The binding site on this barnase inhibitor from an unclassified Streptomyces poses an awkward chemical problem. It is studded with aspartates, which are costly to strip of water, yet right beside them lie aromatic and aliphatic side chains that are best covered. A binder has to deal with both on one surface, and the one here is a 75-residue minibinder.

Target sequence: MTGATPEPGPHTATLHLDGVSDRAGFLDRCATDLGLPDWFGRNWDALADCLIDLSWWGEPTGYVLRVRGWAAFRKAAPEAAETAAAVLEDALAYWADSDTPLTVVYDPAD

Starting binder: SREARRRLRRRVERHMEFREERLRRNGGLYGVTPEELFENFARYLRYLFRQFGADPSYRDVYLAEFRDILREVAQ

Every structure and change in binding described here is computed by a model, not measured. Substitutions are always in the binder, and each variant is compared with the working design, the best one up to that point.

## Y30L + R43S

This pair is computed to be unfavorable. The binder's loop residue Tyr30 lies against the target's Trp44, Ala48, Ala86 and Val87 and hydrogen-bonds to its Asp90, whereas leucine only grazes the patch. Serine at 43 likewise gives up most of arginine's contact with target Trp39. Either shortening could be responsible.

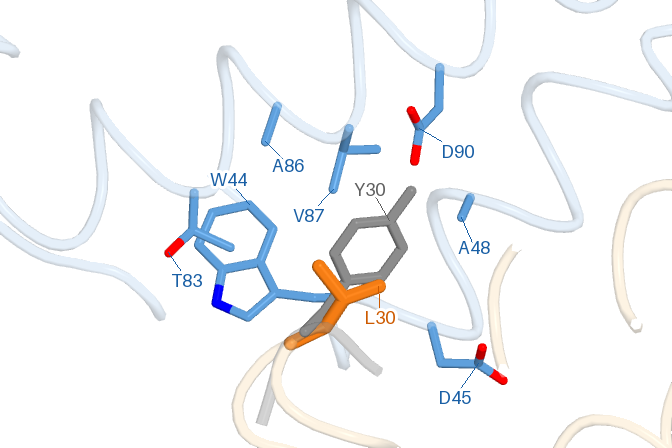
Y30L near target Trp44, Val87 and Asp90, with the old side chain gray, the new one orange and target residues blue. Here and below, any dashes link polar atoms that lie close in one sampled model; the text counts only contacts that most of the models share.

## H15E + F18W

A weaker binder is expected. On helix 1, Glu15 trades histidine's packing against target Asp49 and Ile52 for a hydrogen bond to Tyr94, bringing negative charge to an acidic surface. Trp18 keeps phenylalanine's contacts with target Ile52, Asp90 and Tyr94, but exchanges Ala48 for Ala93.

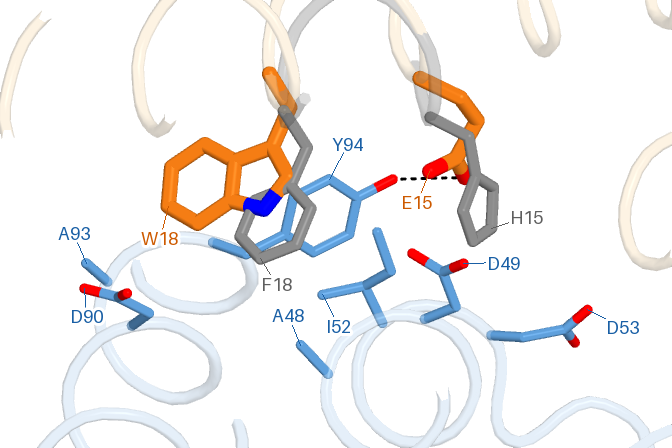
H15E and F18W with target Asp49, Ile52, Asp90 and Tyr94.

## F18L + Y44W

The combination is computed to be strongly unfavorable. It replaces Phe18 and also Tyr44 of helix 2, which rests on target Trp39 and hydrogen-bonds to Asp53. The model cannot place the variant reliably, so there are no new contacts to interpret.

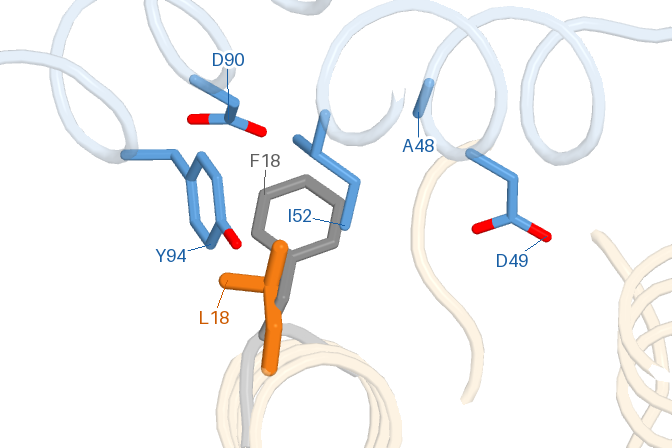
F18L with target Ala48, Ile52 and Tyr94.

## R19Y + L37N

This variant is expected to bind more weakly. Binder Arg19 forms salt bridges with target Asp45 and Asp49, while neutral tyrosine offers just a hydrogen bond to Asp49. Position 37 only brushes the target before and after, making the lost charge the likelier cause.

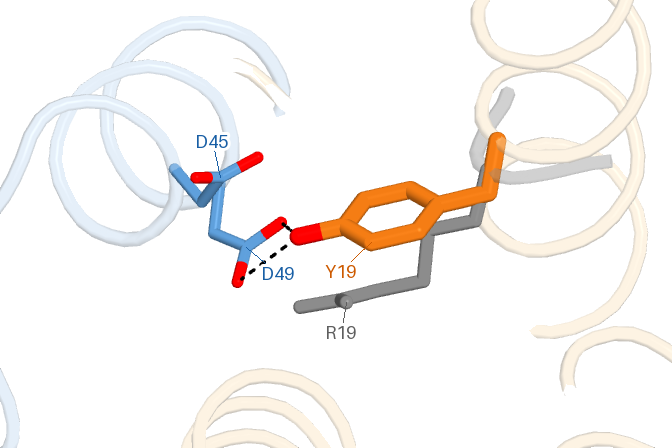
R19Y with target Asp45 and Asp49.

## L37A + R43Y

The computed effect is neutral, and the starting design stays. Binder Tyr43 covers target Trp39 as arginine did, and Ala37 remains marginal to the interface. Position 43 apparently can do without a positive charge.

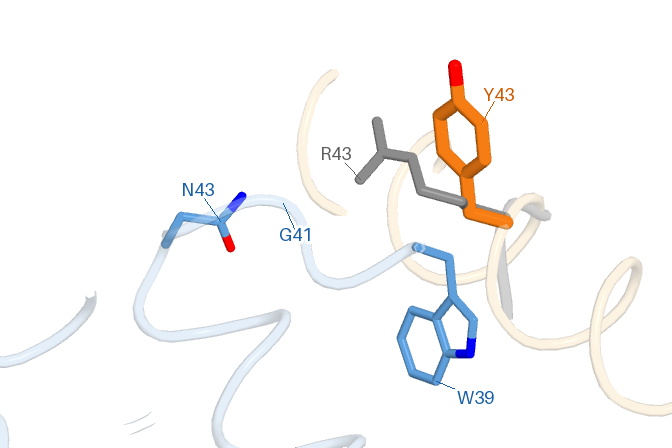
R43Y with target Trp39, Gly41 and Asn43.

## N26P + Y47W

These substitutions are computed to be strongly favorable, and both enter the working design. On helix 2, Trp47 retains tyrosine's contacts with target Pro37 and Trp39, and its larger ring extends to Asp53 and Trp56. That added coverage is a plausible explanation. Loop position 26 makes no lasting target contact in either form, but proline might help by stiffening the loop.

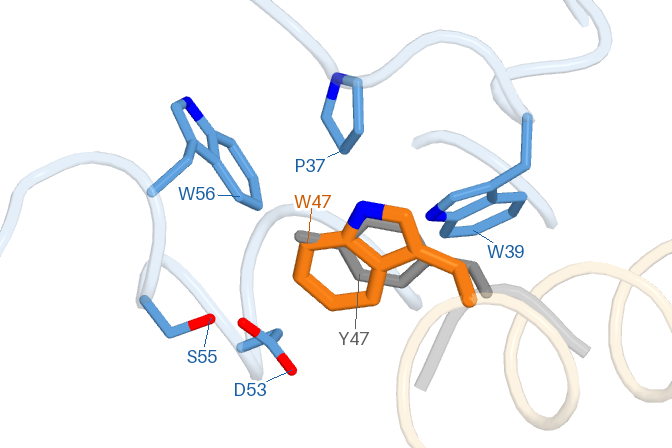
Y47W with target Pro37, Trp39, Asp53 and Trp56.

## F18I + R25H

Expect a much weaker binder. Ile18 still meets target Ile52 and Tyr94 but no longer reaches Asp90. In the binder's loop, His25 gives up arginine's salt bridge to that same aspartate, so both changes withdraw from one part of the site.

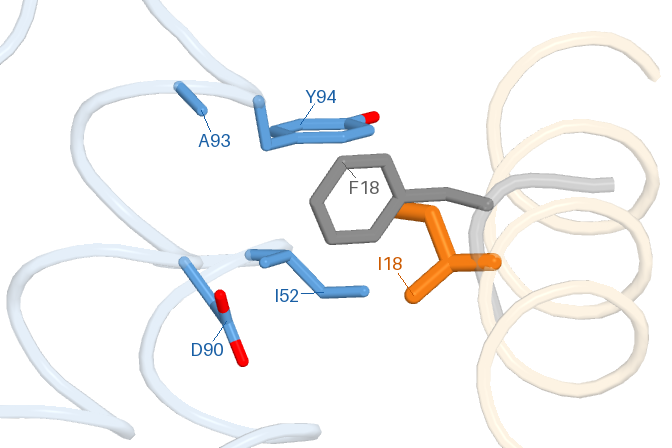
F18I with target Ile52, Asp90 and Tyr94.

## R11L + F18V

This pair is computed to be very unfavorable, with no dependable model of the complex. Leucine cannot reproduce the salt bridge from binder Arg11 to target Asp53, and valine is probably too small to stand in for the Phe18 ring.

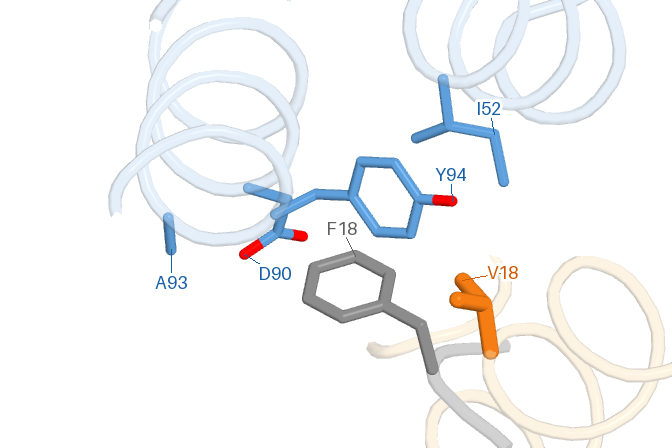
F18V with target Ile52, Ala93 and Tyr94.

## H15M + Y30R

Binding is expected to be far weaker. Met15 preserves packing against target Asp49 and Ile52, but not the hydrogen bond that histidine makes to Asp49 in the working design. Arg30 merely skims target Trp44 and Thr83, suggesting that a flexible, charged chain poorly suits this largely nonpolar patch.

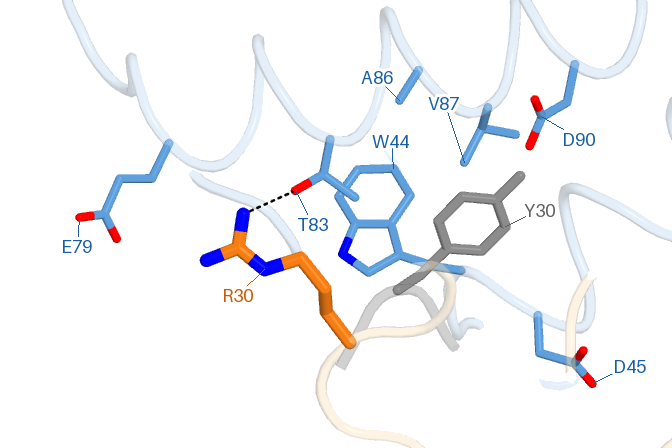
Y30R with target Trp44, Thr83, Val87 and Asp90.

## R11M + R43E

The result is computed to be unfavorable. Met11 drops the salt bridge to target Asp53. Glu43 loses arginine's hydrogen bond to the backbone of target Trp39 and most of its packing there. The binder becomes less positive, and its Phe18 also slips away from target Asp90 and Tyr94.

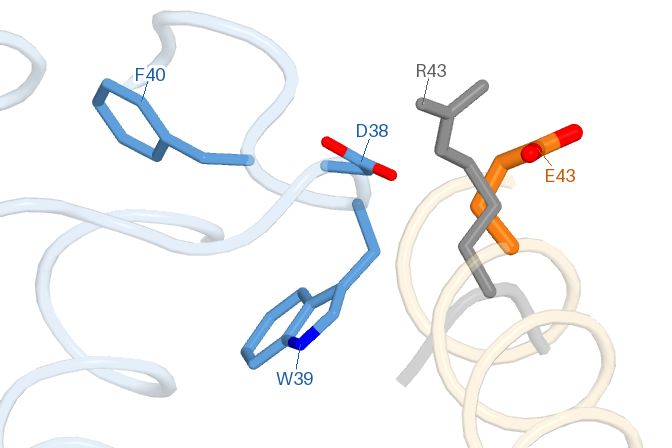
R43E with target Asp38, Trp39 and Phe40.

## Y30R + R43K

Here a far weaker binder is expected. Neither new side chain holds a steady target contact, so the tyrosine's broad packing and the arginine's grip on target Trp39 both vanish. Y30R is the common thread with the earlier H15M + Y30R.

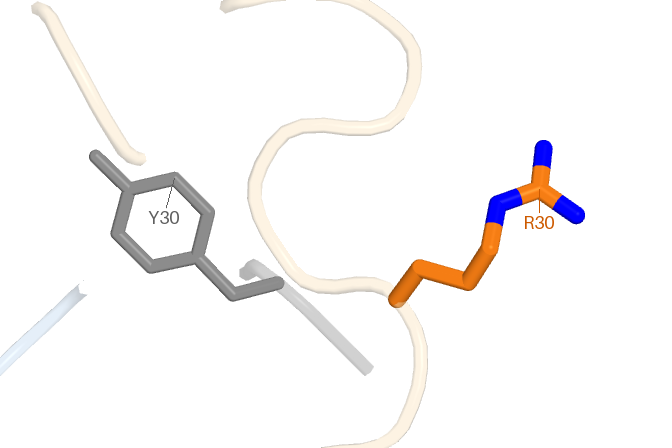
Y30R, with the old binder laid onto the new pose and no target residue near enough to draw.

## R19S + Y30R

Together these are computed to be highly unfavorable. Ser19 is too short and uncharged to pair with target Asp45 and Asp49, and Arg30 again hardly engages the patch around target Trp44. Binder Arg22 picks up a salt bridge to Asp49, evidently not enough to compensate.

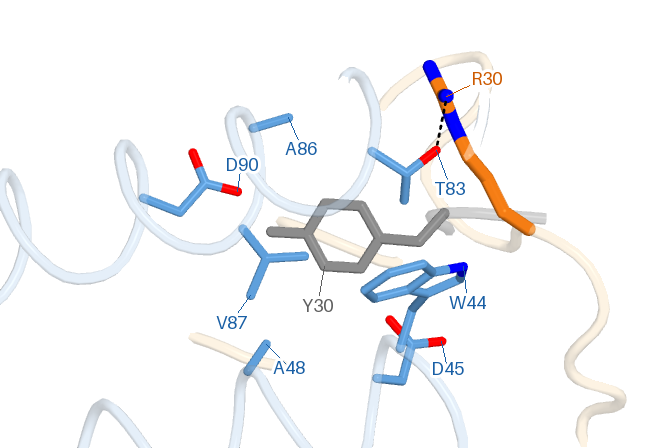
Y30R with target Trp44, Ala48, Thr83 and Val87.

## F18E + Y44P

This variant is expected to be a much weaker binder, and its placement is uncertain. Glutamate would put a negative charge beside target Ile52 and Asp90. Proline removes the binder tyrosine that spans target Trp39 and Asp53, and may distort helix 2.

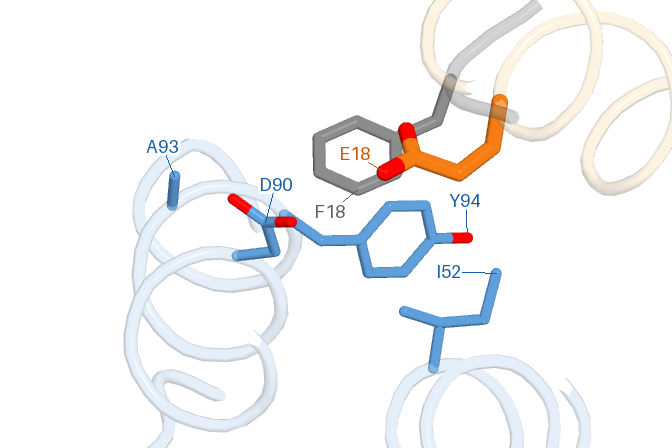
F18E with target Ile52, Asp90 and Tyr94.

## R19K + R43K

The change is computed to be favorable, and both lysines are carried forward. Lys19 keeps the salt bridges to target Asp45 and Asp49. Lys43 rests on target Trp39, though without the backbone hydrogen bond. The contacts do not explain the gain, but R43K is clearly tolerated here, casting more suspicion on its earlier partner, Y30R.

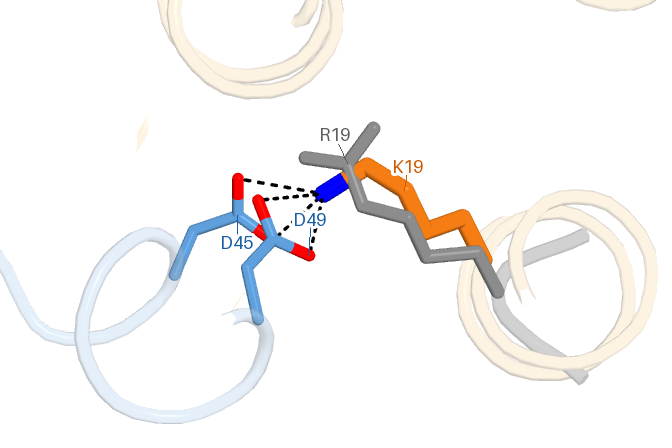
R19K with target Asp45 and Asp49.

## Y30W + Y44E

A much weaker binder is expected. Trp30 covers roughly the same patch as tyrosine, without hydrogen-bonding to target Asp90. Glu44 loses the hydrogen bond to target Asp53 and sits close to Asp49, where repulsion between like charges probably contributes.

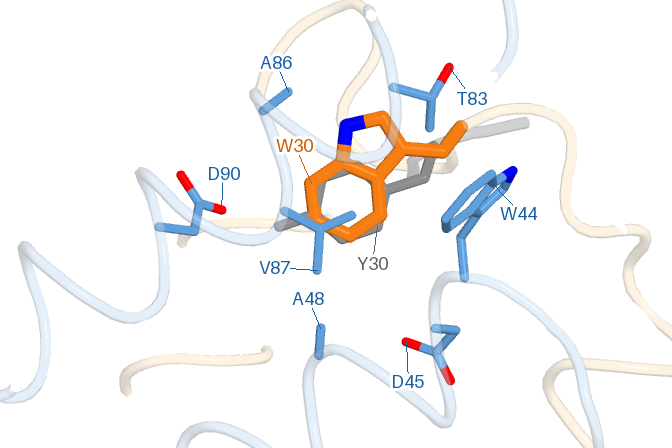
Y30W with target Trp44, Ala48, Val87 and Asp90.

## R11K + V32L

This variant is expected to be a stronger binder and becomes the working design. Lys11 retains the salt bridge to target Asp53 while shedding arginine's hydrogen bonds to Tyr94 and the Ile52 backbone. In the loop, Leu32 keeps valine's contact with target Asp45 but not Asn43. These contacts leave the improvement unexplained. Binder Tyr30 also loses its hydrogen bond to target Asp90, so that bond seems dispensable.

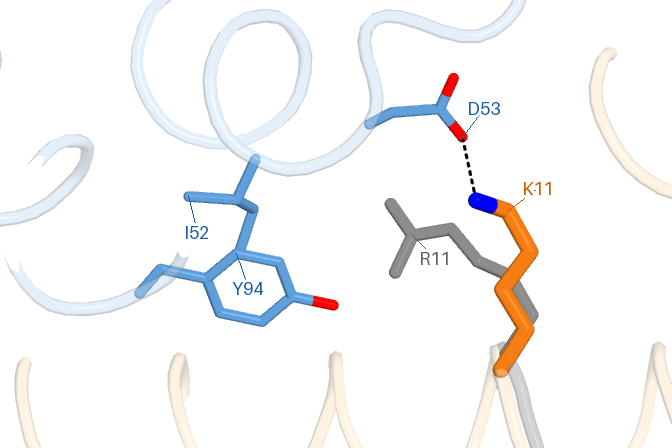
R11K with target Ile52, Asp53 and Tyr94.

## H15F + R22F

The two phenylalanines are computed to be strongly unfavorable. Phe15 packs against target Asp49 and Ile52 but has no hydrogen bond to offer. Phe22 abandons the salt bridge to target Asp45 and leans on Asp90. Binder Lys19 also lets go of Asp45, which likely leaves this acidic stretch poorly compensated.

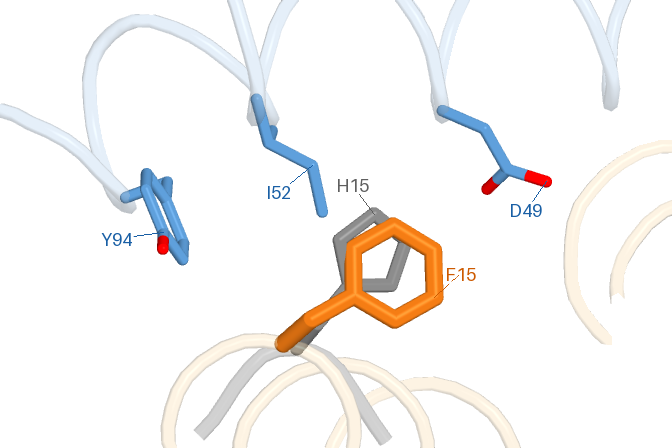
H15F with target Asp49, Ile52 and Tyr94.

## R14E + K19Q

Far weaker binding is expected. Binder Arg14 lies along target Tyr94 and hydrogen-bonds to its backbone, while glutamate scarcely reaches it. Gln19 swaps salt bridges for a neutral hydrogen bond to target Asp49. Both changes strip positive charge from helix 1, probably a poor trade opposite so many aspartates.

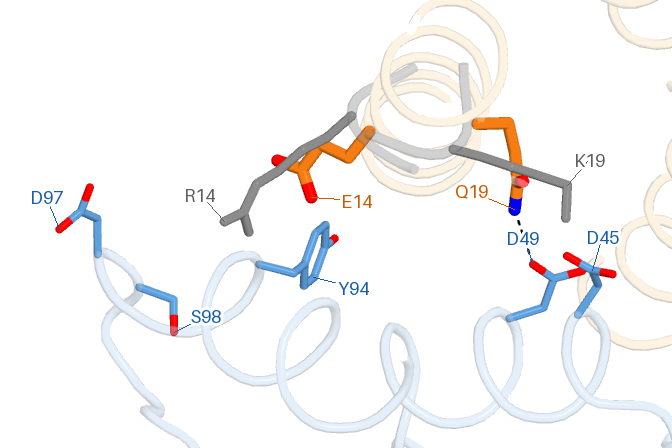
R14E and K19Q with target Asp45, Asp49, Tyr94 and Asp97.

## L32F + Y44E

This pair is computed to be very unfavorable, and no trustworthy binding geometry emerges. Phenylalanine adds bulk where binder Leu32 meets target Asp45. Glutamate again replaces binder Tyr44, so the earlier clash of charges may recur.

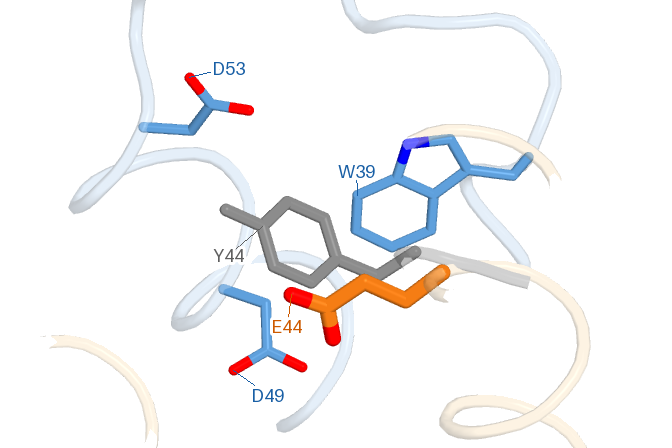
Y44E with target Trp39, Asp49 and Asp53.

## What this target wants

The best design overall carries R11K + R19K + N26P + V32L + R43K + Y47W. It is expected to be a much stronger binder than the start, and its interface is modelled with confidence.

Final binder: SREARRRLRRKVERHMEFKEERLRRPGGLYGLTPEELFENFAKYLRWLFRQFGADPSYRDVYLAEFRDILREVAQ

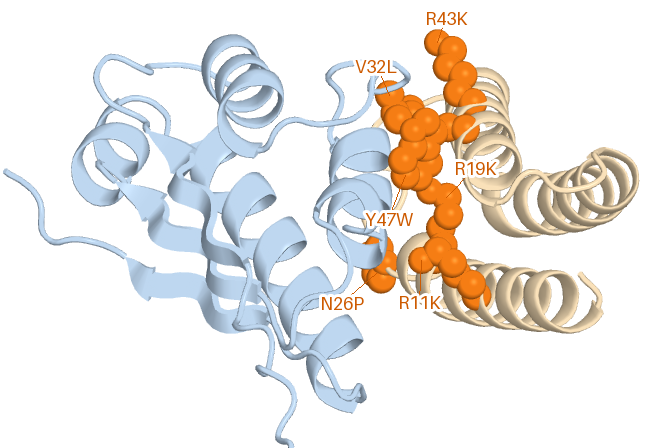
The whole final complex, with the target pale blue, the binder pale orange and side chains that differ from the start as orange spheres.

The predictions favor positive charge facing the target's aspartates: binder Lys11 at Asp53, Lys19 at Asp45 and Asp49, Arg22 at Asp45, and Arg25 at Asp90. They also favor keeping Arg14 along target Tyr94, and His15, which both packs against and hydrogen-bonds to target Asp49.

Aromatic rings suit the less polar patches. Binder Phe18 covers target Ile52 and Tyr94, Tyr30 covers Trp44 and Val87, Tyr44 spans Trp39 and Asp53, and Trp47 stretches from Pro37 to Trp56. Binder position 43 is more permissive, accepting arginine, lysine or tyrosine against target Trp39.

The predictions argue against adding glutamate to this face, neutralizing positions 11 and 19, or replacing the rings at 18, 30 and 44, even with tryptophan. Because every variant changed two residues, these preferences are inferences from recurring patterns and modelled contacts.